# Mutational analysis of a nanobody against an Actinomycetota regulatory protein

An isoleucine on a β-strand marks the site studied here, presenting both a branched hydrophobic side chain and a backbone available for hydrogen bonding. It belongs to a regulatory protein from Actinomycetota, or possibly one domain of it, and the binder is a 125-residue nanobody. All structures and binding effects are computed, and none comes from experiment.

Target sequence: MVEADVHKVRTFIRKEAVVRLPINTQNMQFIVATLPEAVIDFESKQPRIDSDGQPISAVGLIALGADGAEILSVKVAGQPKGLTQGSLVKVTGLLATTWQMGDRHGVSFRAEGIEPLNPPRTASAA

Starting nanobody: DVQLVESGGGLVQPGGSLRLSCAASGRTSSIYAMGWFRQAPGKEREFVVAIFKGGLTFDAVSLEGRFTISRDNAKNTVYLQINSLRPEDTAVYYCASPPKRDYFRLSSSKDYDYWGQGTLVTVSS

Backbone model:
Amino acid sequence: MVEADVHKVRTFIRKEAVVRLPINTQNMQFIVATLPEAVIDFESKQPRIDSDGQPISAVGLIALGADGAEILSVKVAGQPKGLTQGSLVKVTGLLATTWQMGDRHGVSFRAEGIEPLNPPRTASAA
Amino acid sequence: DVQLVESGGGLVQPGGSLRLSCAASGRTSSIYAMGWFRQAPGKEREFVVAIFKGGLTFDAVSLEGRFTISRDNAKNTVYLQINSLRPEDTAVYYCASPPKRDYFRLSSSKDYDYWGQGTLVTVSS
Repeated sequence: MVEADVHKVRTFIRKEAVVRLPINTQNMQFIVATLPEAVIDFESKQPRIDSDGQPISAVGLIALGADGAEILSVKVAGQPKGLTQGSLVKVTGLLATTWQMGDRHGVSFRAEGIEPLNPPRTASAA
Repeated sequence: DVQLVESGGGLVQPGGSLRLSCAASGRTSSIYAMGWFRQAPGKEREFVVAIFKGGLTFDAVSLEGRFTISRDNAKNTVYLQINSLRPEDTAVYYCASPPKRDYFRLSSSKDYDYWGQGTLVTVSS
């Protein structure tokens, strides 16, 4: 039926200017707050795919620093494995990107990798 | 949107215990964390404790472990058990939930968008 198409008029405001800030993680600890979930594009209702054809996952992380706990939703290509809530992870290639869309603005996060810092027995069986 | 309703407040004696409830309704599948804050008369709203989906908890160190949070996923309800109550615990207690966004500070009330109406706890002797 055609009625669903009538409501497509409310599309995005285009994202504007982006500042990309690599984050030095040398003195940061990260804990898994929420397990990986597929990122779904709001407009298309389809999984977001990176340029290499991999689905994008979002992982909720707690960054522990001197000023308390900060919660980050970090995007990574693929599906990171072996993550459990409350466990420490190593985050590589962490990038913060600012964005603005109309009157709204925010920060998004992406990483090249998120891996268990103390992986299960398989890493120690050697 | 998410609706949050606190209950269980009341008058208690010092040294007593009280259990507060926070029931969530509406778009509850978007809730990944729930926090409790409190506001004493004349003071700013202060972080008490938070719980993530799956059971991970964080509490304010200054409260000396007297506040225990738990979650009933089937009822979309979070509980705050307050033990060894003191007159300084007298406050309006609020539950809160952050919106789904990429950054927020766990103990900052300004970063939470969904709030209950509050439930009053009075500790008097």

Residues are numbered sequentially along each chain, not by an antibody scheme. The binder's CDR3 loop runs alongside the target strand around this isoleucine, Ile71, with binder Asp102, Phe104 and Leu106 pairing backbone to backbone with target Ser73, Ile71 and Ala69, respectively. CDR2 meets Ile71 and the target loop bearing Gln85, while CDR1 reaches target Thr34. Every mutation is in the binder, and each variant is compared with the reference, the best design up to that point.

## Tyr103→Gly

Tyr103, in CDR3, hydrogen-bonds to target Glu70 and lies against both that residue and target Phe109. As far as binding the target goes, its replacement by glycine is predicted to be severely detrimental. The variant cannot be placed reliably on the target. Glycine removes ring and hydroxyl together, and may also loosen the segment that pairs with the target strand. The starting design remains the reference.

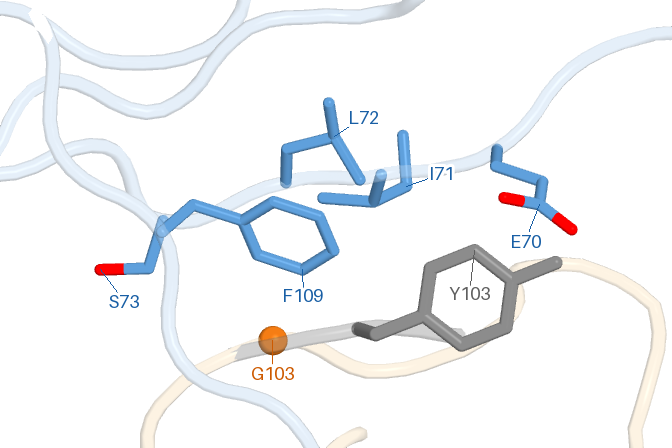
Tyr103→Gly near target Glu70 and Phe109, with the old side chain in gray, the new residue in orange and target residues in blue. Dashes in these pictures mark polar contacts in a single prediction; the text goes by what most predictions agree on, which may be fewer bonds.

## Asp102→Thr/Phe104→Val

Besides their backbone pairing, CDR3 residue Asp102 forms a salt bridge with target Lys75 and touches target Ser73 and Ser108, while Phe104 covers target Ile71. The variant's computed affinity decreases, and it is set aside.

The backbone pairing survives, Val104 still meets Ile71, and Thr102 hydrogen-bonds to the backbone of target Val107. Elsewhere, binder Tyr32 gains contact with Ile71 and binder Leu56 loses its hold on Gln85. The salt bridge is gone and valine offers less surface than phenylalanine, so either mutation could be responsible.

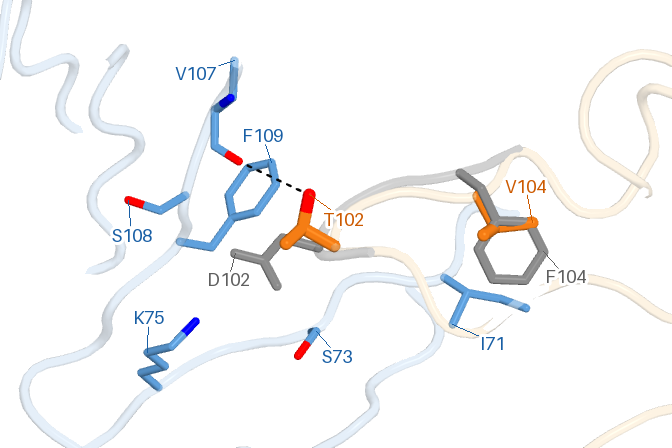
Asp102→Thr/Phe104→Val beside target Ile71, Ser73, Lys75 and Val107.

## Asp102→Tyr/Tyr103→His

These mutations replace the partners of target Lys75 and Glu70 together. Judged against the reference, the variant's modelled hold on the target is far looser. No dependable binding geometry emerges, and neither mutation is kept. Tyrosine brings bulk without negative charge, while histidine is shorter and more polar than the tyrosine it replaces, but their effects cannot be separated.

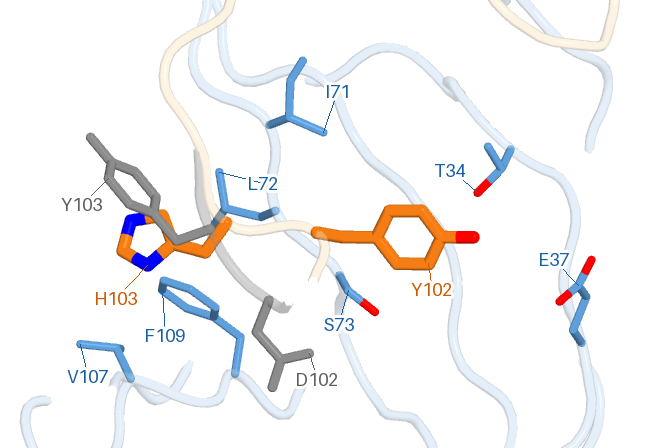
Asp102→Tyr/Tyr103→His laid onto the earlier design's pose, near target Leu72, Ser73, Val107 and Phe109.

## Gly55→Tyr/Asp102→Thr

Gly55, in CDR2, only grazes target Gln85, whereas Asp102 supplies the salt bridge to target Lys75. The pair is predicted to weaken binding greatly and is discarded. The variant's position on the target becomes uncertain. Since Thr102 permitted a defined complex alongside Val104, the large ring at 55 is the likelier culprit, although it is never tested alone.

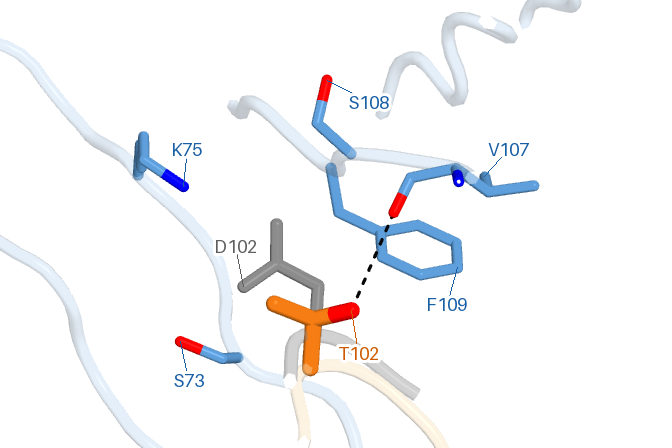
Asp102→Thr, one of the variant's two mutations, near target Ser73, Lys75 and Ser108.

## Gly54→Ala

Gly54, also in CDR2, makes only glancing contact with target Gln85. For binding, the added methyl group is predicted to be highly detrimental, so glycine stays. Ala54 touches Gln85 just as lightly, but neighbouring binder Lys53 loses its backbone hydrogen bond to that residue. Glycine adopts backbone angles that other residues tolerate poorly, and the loop may depend on this to present Lys53.

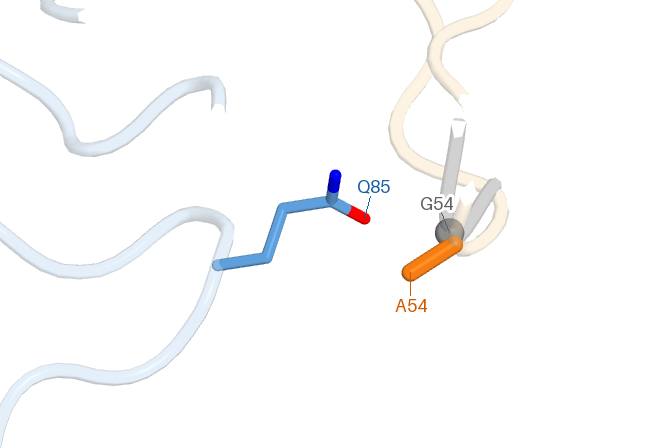
Gly54→Ala next to target Gln85.

## Lys100→Pro

Lys100 lies in CDR3, just ahead of the pairing segment, and has no persistent contact with the target. With proline here, predicted affinity increases, and the variant becomes the reference. Pro100 has no lasting target partner either, so contacts do not explain the gain. Proline restricts the backbone and may help hold the loop in its bound shape.

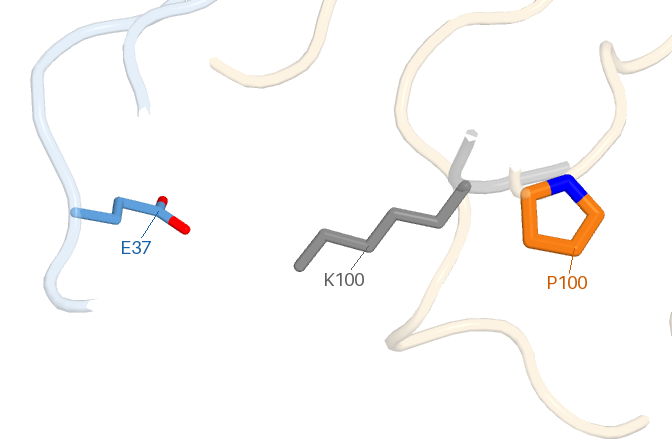
Lys100→Pro, with target Glu37 nearby.

## Phe52→Asn

Phe52, in CDR2, rests on a hydrophobic patch formed by target Ala33, Ile62 and Ile71. Relative to the Pro100 reference, the asparagine variant's computed hold is much looser, and it is dropped. The model settles on no credible complex. A small amide probably covers this patch poorly, and the nonpolar side chains offer it no hydrogen bonds in return for shedding water.

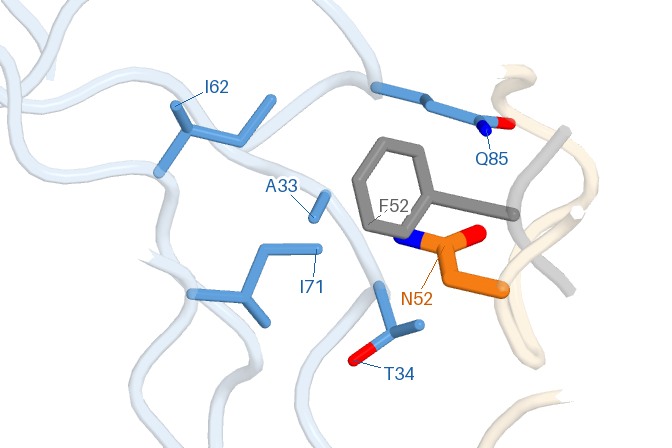
Phe52→Asn at the patch formed by target Ala33, Ile62 and Ile71.

## Asp102→Glu

In the reference, Asp102 bridges to target Lys75 and contacts target Ser73, Ser108 and Phe109. Lengthening it by a methylene group is predicted to weaken binding, and aspartate is retained. Glu102 preserves the salt bridge and backbone pairing, but its side chain now leans on target Val107 and Ser108. Charge alone seems insufficient, and the longer, more flexible acid may fit less snugly in this setting.

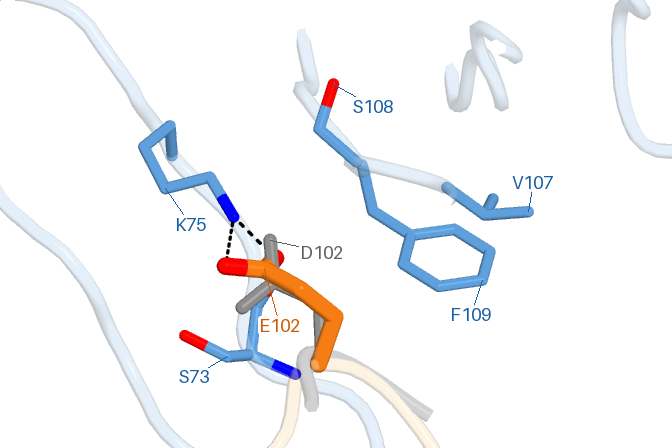
Asp102→Glu among target Ser73, Lys75, Val107, Ser108 and Phe109.

## Tyr32→Thr/Gly54→Asn

In the reference, CDR1 residue Tyr32 brushes target Thr34 and Ile71, and Gly54 skims target Gln85. Where binding is concerned, the combination is predicted to be strongly detrimental and is not adopted. The variant lacks a well-defined placement. The alanine result suggests that losing Gly54 could suffice, but removal of the Tyr32 ring may contribute.

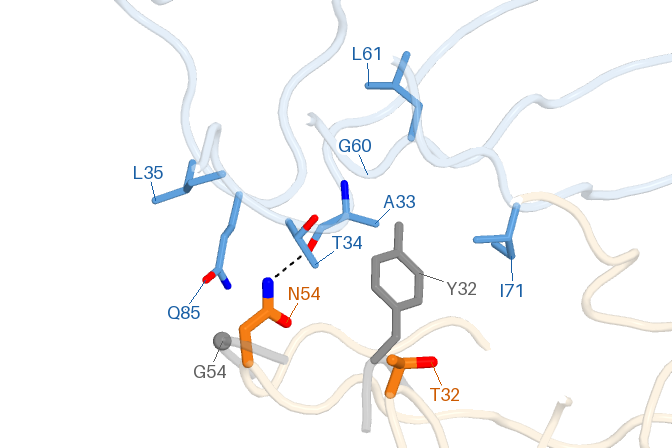
Tyr32→Thr/Gly54→Asn near target Thr34, Ile71 and Gln85.

## Pro98→Val/Ser109→Pro

Binder Pro98 and Ser109 flank the pairing segment of CDR3, and neither consistently touches the target. The variant's predicted affinity increases, making it the new reference, with Pro100 retained.

Neither new residue engages the target, yet the interface shifts. Binder Tyr32 gains a hydrogen bond to target Thr34, and binder Lys53 settles against the same threonine, while Asp102 loses its packing against target Ser73 and Ser108. A change in loop shape could account for this, though the credit cannot be assigned to either mutation.

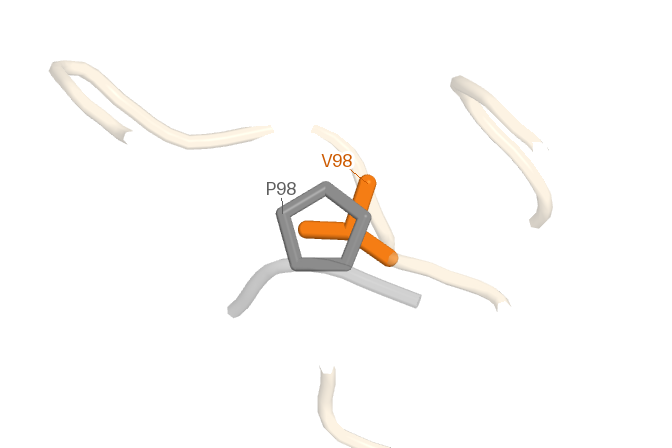
Pro98→Val, with no target residue close enough to be drawn.

## Tyr103→Arg/Phe104→Leu

Tyr103 now contacts target Leu72 as well as Glu70 and Phe109, and Phe104 still covers target Ile71. Against the updated reference, the variant's modelled hold is far looser, and both aromatics are kept. No trustworthy arrangement of the complex is found. Arginine could in principle pair with Glu70, but may be a poor substitute for a ring against Leu72 and Phe109. The smaller residue at 104 may add to the loss.

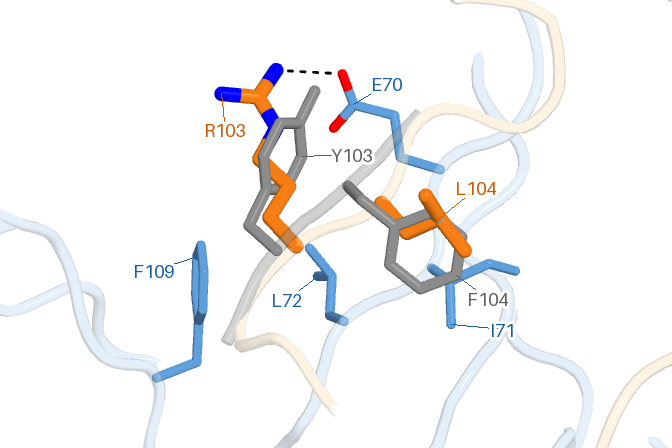
Tyr103→Arg/Phe104→Leu beside target Glu70, Ile71, Leu72 and Phe109.

## Phe58→Tyr/Asp102→Glu

Phe58, in CDR2, lies over target Ile62, Leu64 and Ala69, while Asp102 bridges to target Lys75 and touches target Val107. Together the mutations leave predicted binding essentially unchanged, and the reference stands.

Tyr58 keeps Leu64 and Ala69 but loses Ile62, and Glu102 keeps the salt bridge and adds contact with target Ser108. Because glutamate alone was unfavourable earlier, either Tyr58 compensates or the altered CDR3 accommodates the longer acid better.

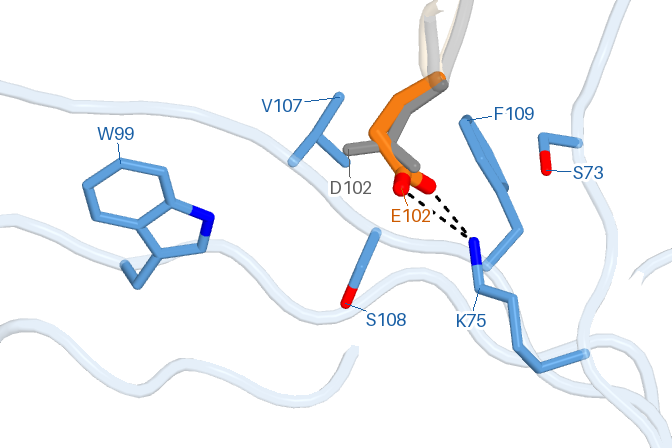
Asp102→Glu, one of the variant's two mutations, near target Lys75, Val107 and Ser108.

## Phe52→Trp

Here the ring that sits on target Ala33, Ile62 and Ile71 is enlarged. In terms of binding, the mutation is predicted to be severely detrimental, and Phe52 stays. The variant cannot be positioned with any assurance. Taken with the asparagine result, this suggests a site that selects for shape as well as hydrophobicity, with too little room for an indole.

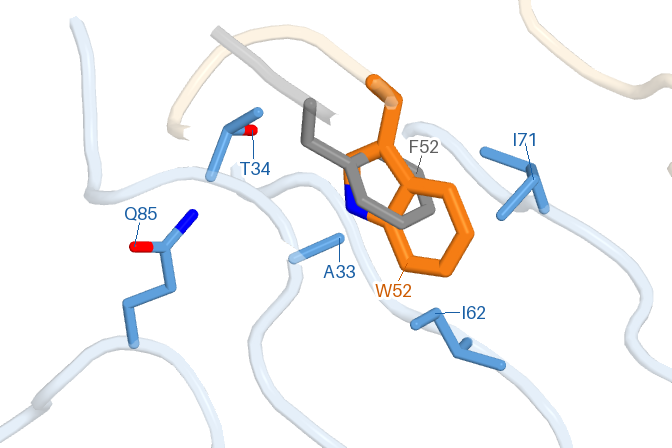
Phe52→Trp near target Ala33, Ile62 and Ile71.

## Phe104→Leu

Phe104, which meets target Ile71 through both backbone and side chain, is now changed alone. Computed affinity decreases, and the mutation is not carried forward. Leu104 keeps both kinds of contact, so the cause is not evident from them, though a broad ring may cover the isoleucine better. The loss is milder than with Tyr103→Arg/Phe104→Leu, implicating the arginine in that larger drop.

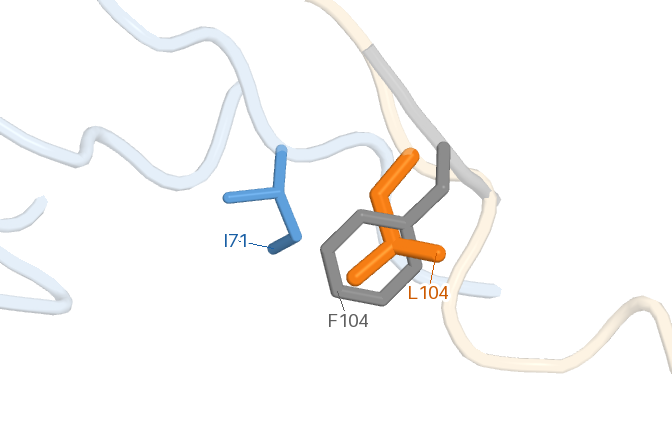
Phe104→Leu against target Ile71.

## Tyr32→Gly

Tyr32 in the current reference hydrogen-bonds to target Thr34 and rests against Thr34 and Ile71. The glycine variant's predicted hold is far looser, so tyrosine is retained. Gly32 has no sustained contact with the target, and binder Lys53 also leaves Thr34. The tyrosine thus appears both to bind directly and to support the neighbouring CDR2 loop.

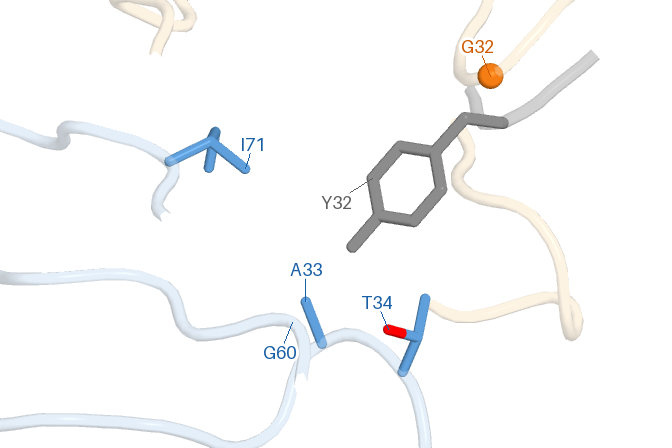
Tyr32→Gly near target Thr34 and Ile71.

## The resulting design

The best design overall carries Pro98→Val/Lys100→Pro/Ser109→Pro. It is predicted to bind far better than the starting nanobody, through a confidently modelled interface, although none of the three mutated residues steadily contacts the target.

Final nanobody: DVQLVESGGGLVQPGGSLRLSCAASGRTSSIYAMGWFRQAPGKEREFVVAIFKGGLTFDAVSLEGRFTISRDNAKNTVYLQINSLRPEDTAVYYCASVPPRDYFRLSSPKDYDYWGQGTLVTVSS

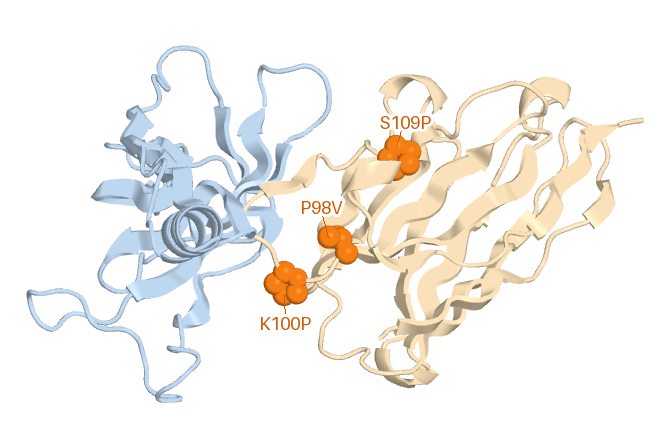
The final complex, with the target in pale blue, the binder in pale orange and the side chains that differ from the start as orange spheres.

## What the target asks of a binder

The predictions favour a CDR3 that pairs its backbone with target Ala69, Ile71 and Ser73. Along it, they favour an acid at binder position 102 for target Lys75, with aspartate the safer choice, tyrosine at 103 for target Glu70, Leu72 and Phe109, and phenylalanine at 104 over Ile71. Binder Leu106, never varied, adds hydrophobic contact with Ala69 and Ile71.

Outside CDR3, the models prefer phenylalanine at 52 for target Ala33, Ile62 and Ile71, and tyrosine at 32 for target Thr34. An aromatic at 58 covers target Leu64 and Ala69. Glycine at 54, and less certainly at 55, appears to suit the loop in which binder Lys53 and Leu56 meet target Gln85, and in the final model Lys53 also forms a salt bridge with target Glu37.

The predictions argue against removing or shrinking the contacting rings, enlarging Phe52, or adding side chains at the CDR2 glycines. The predicted gains come from preserving those residues while changing the flanks of CDR3, with proline at 100 and the combination of valine at 98 and proline at 109.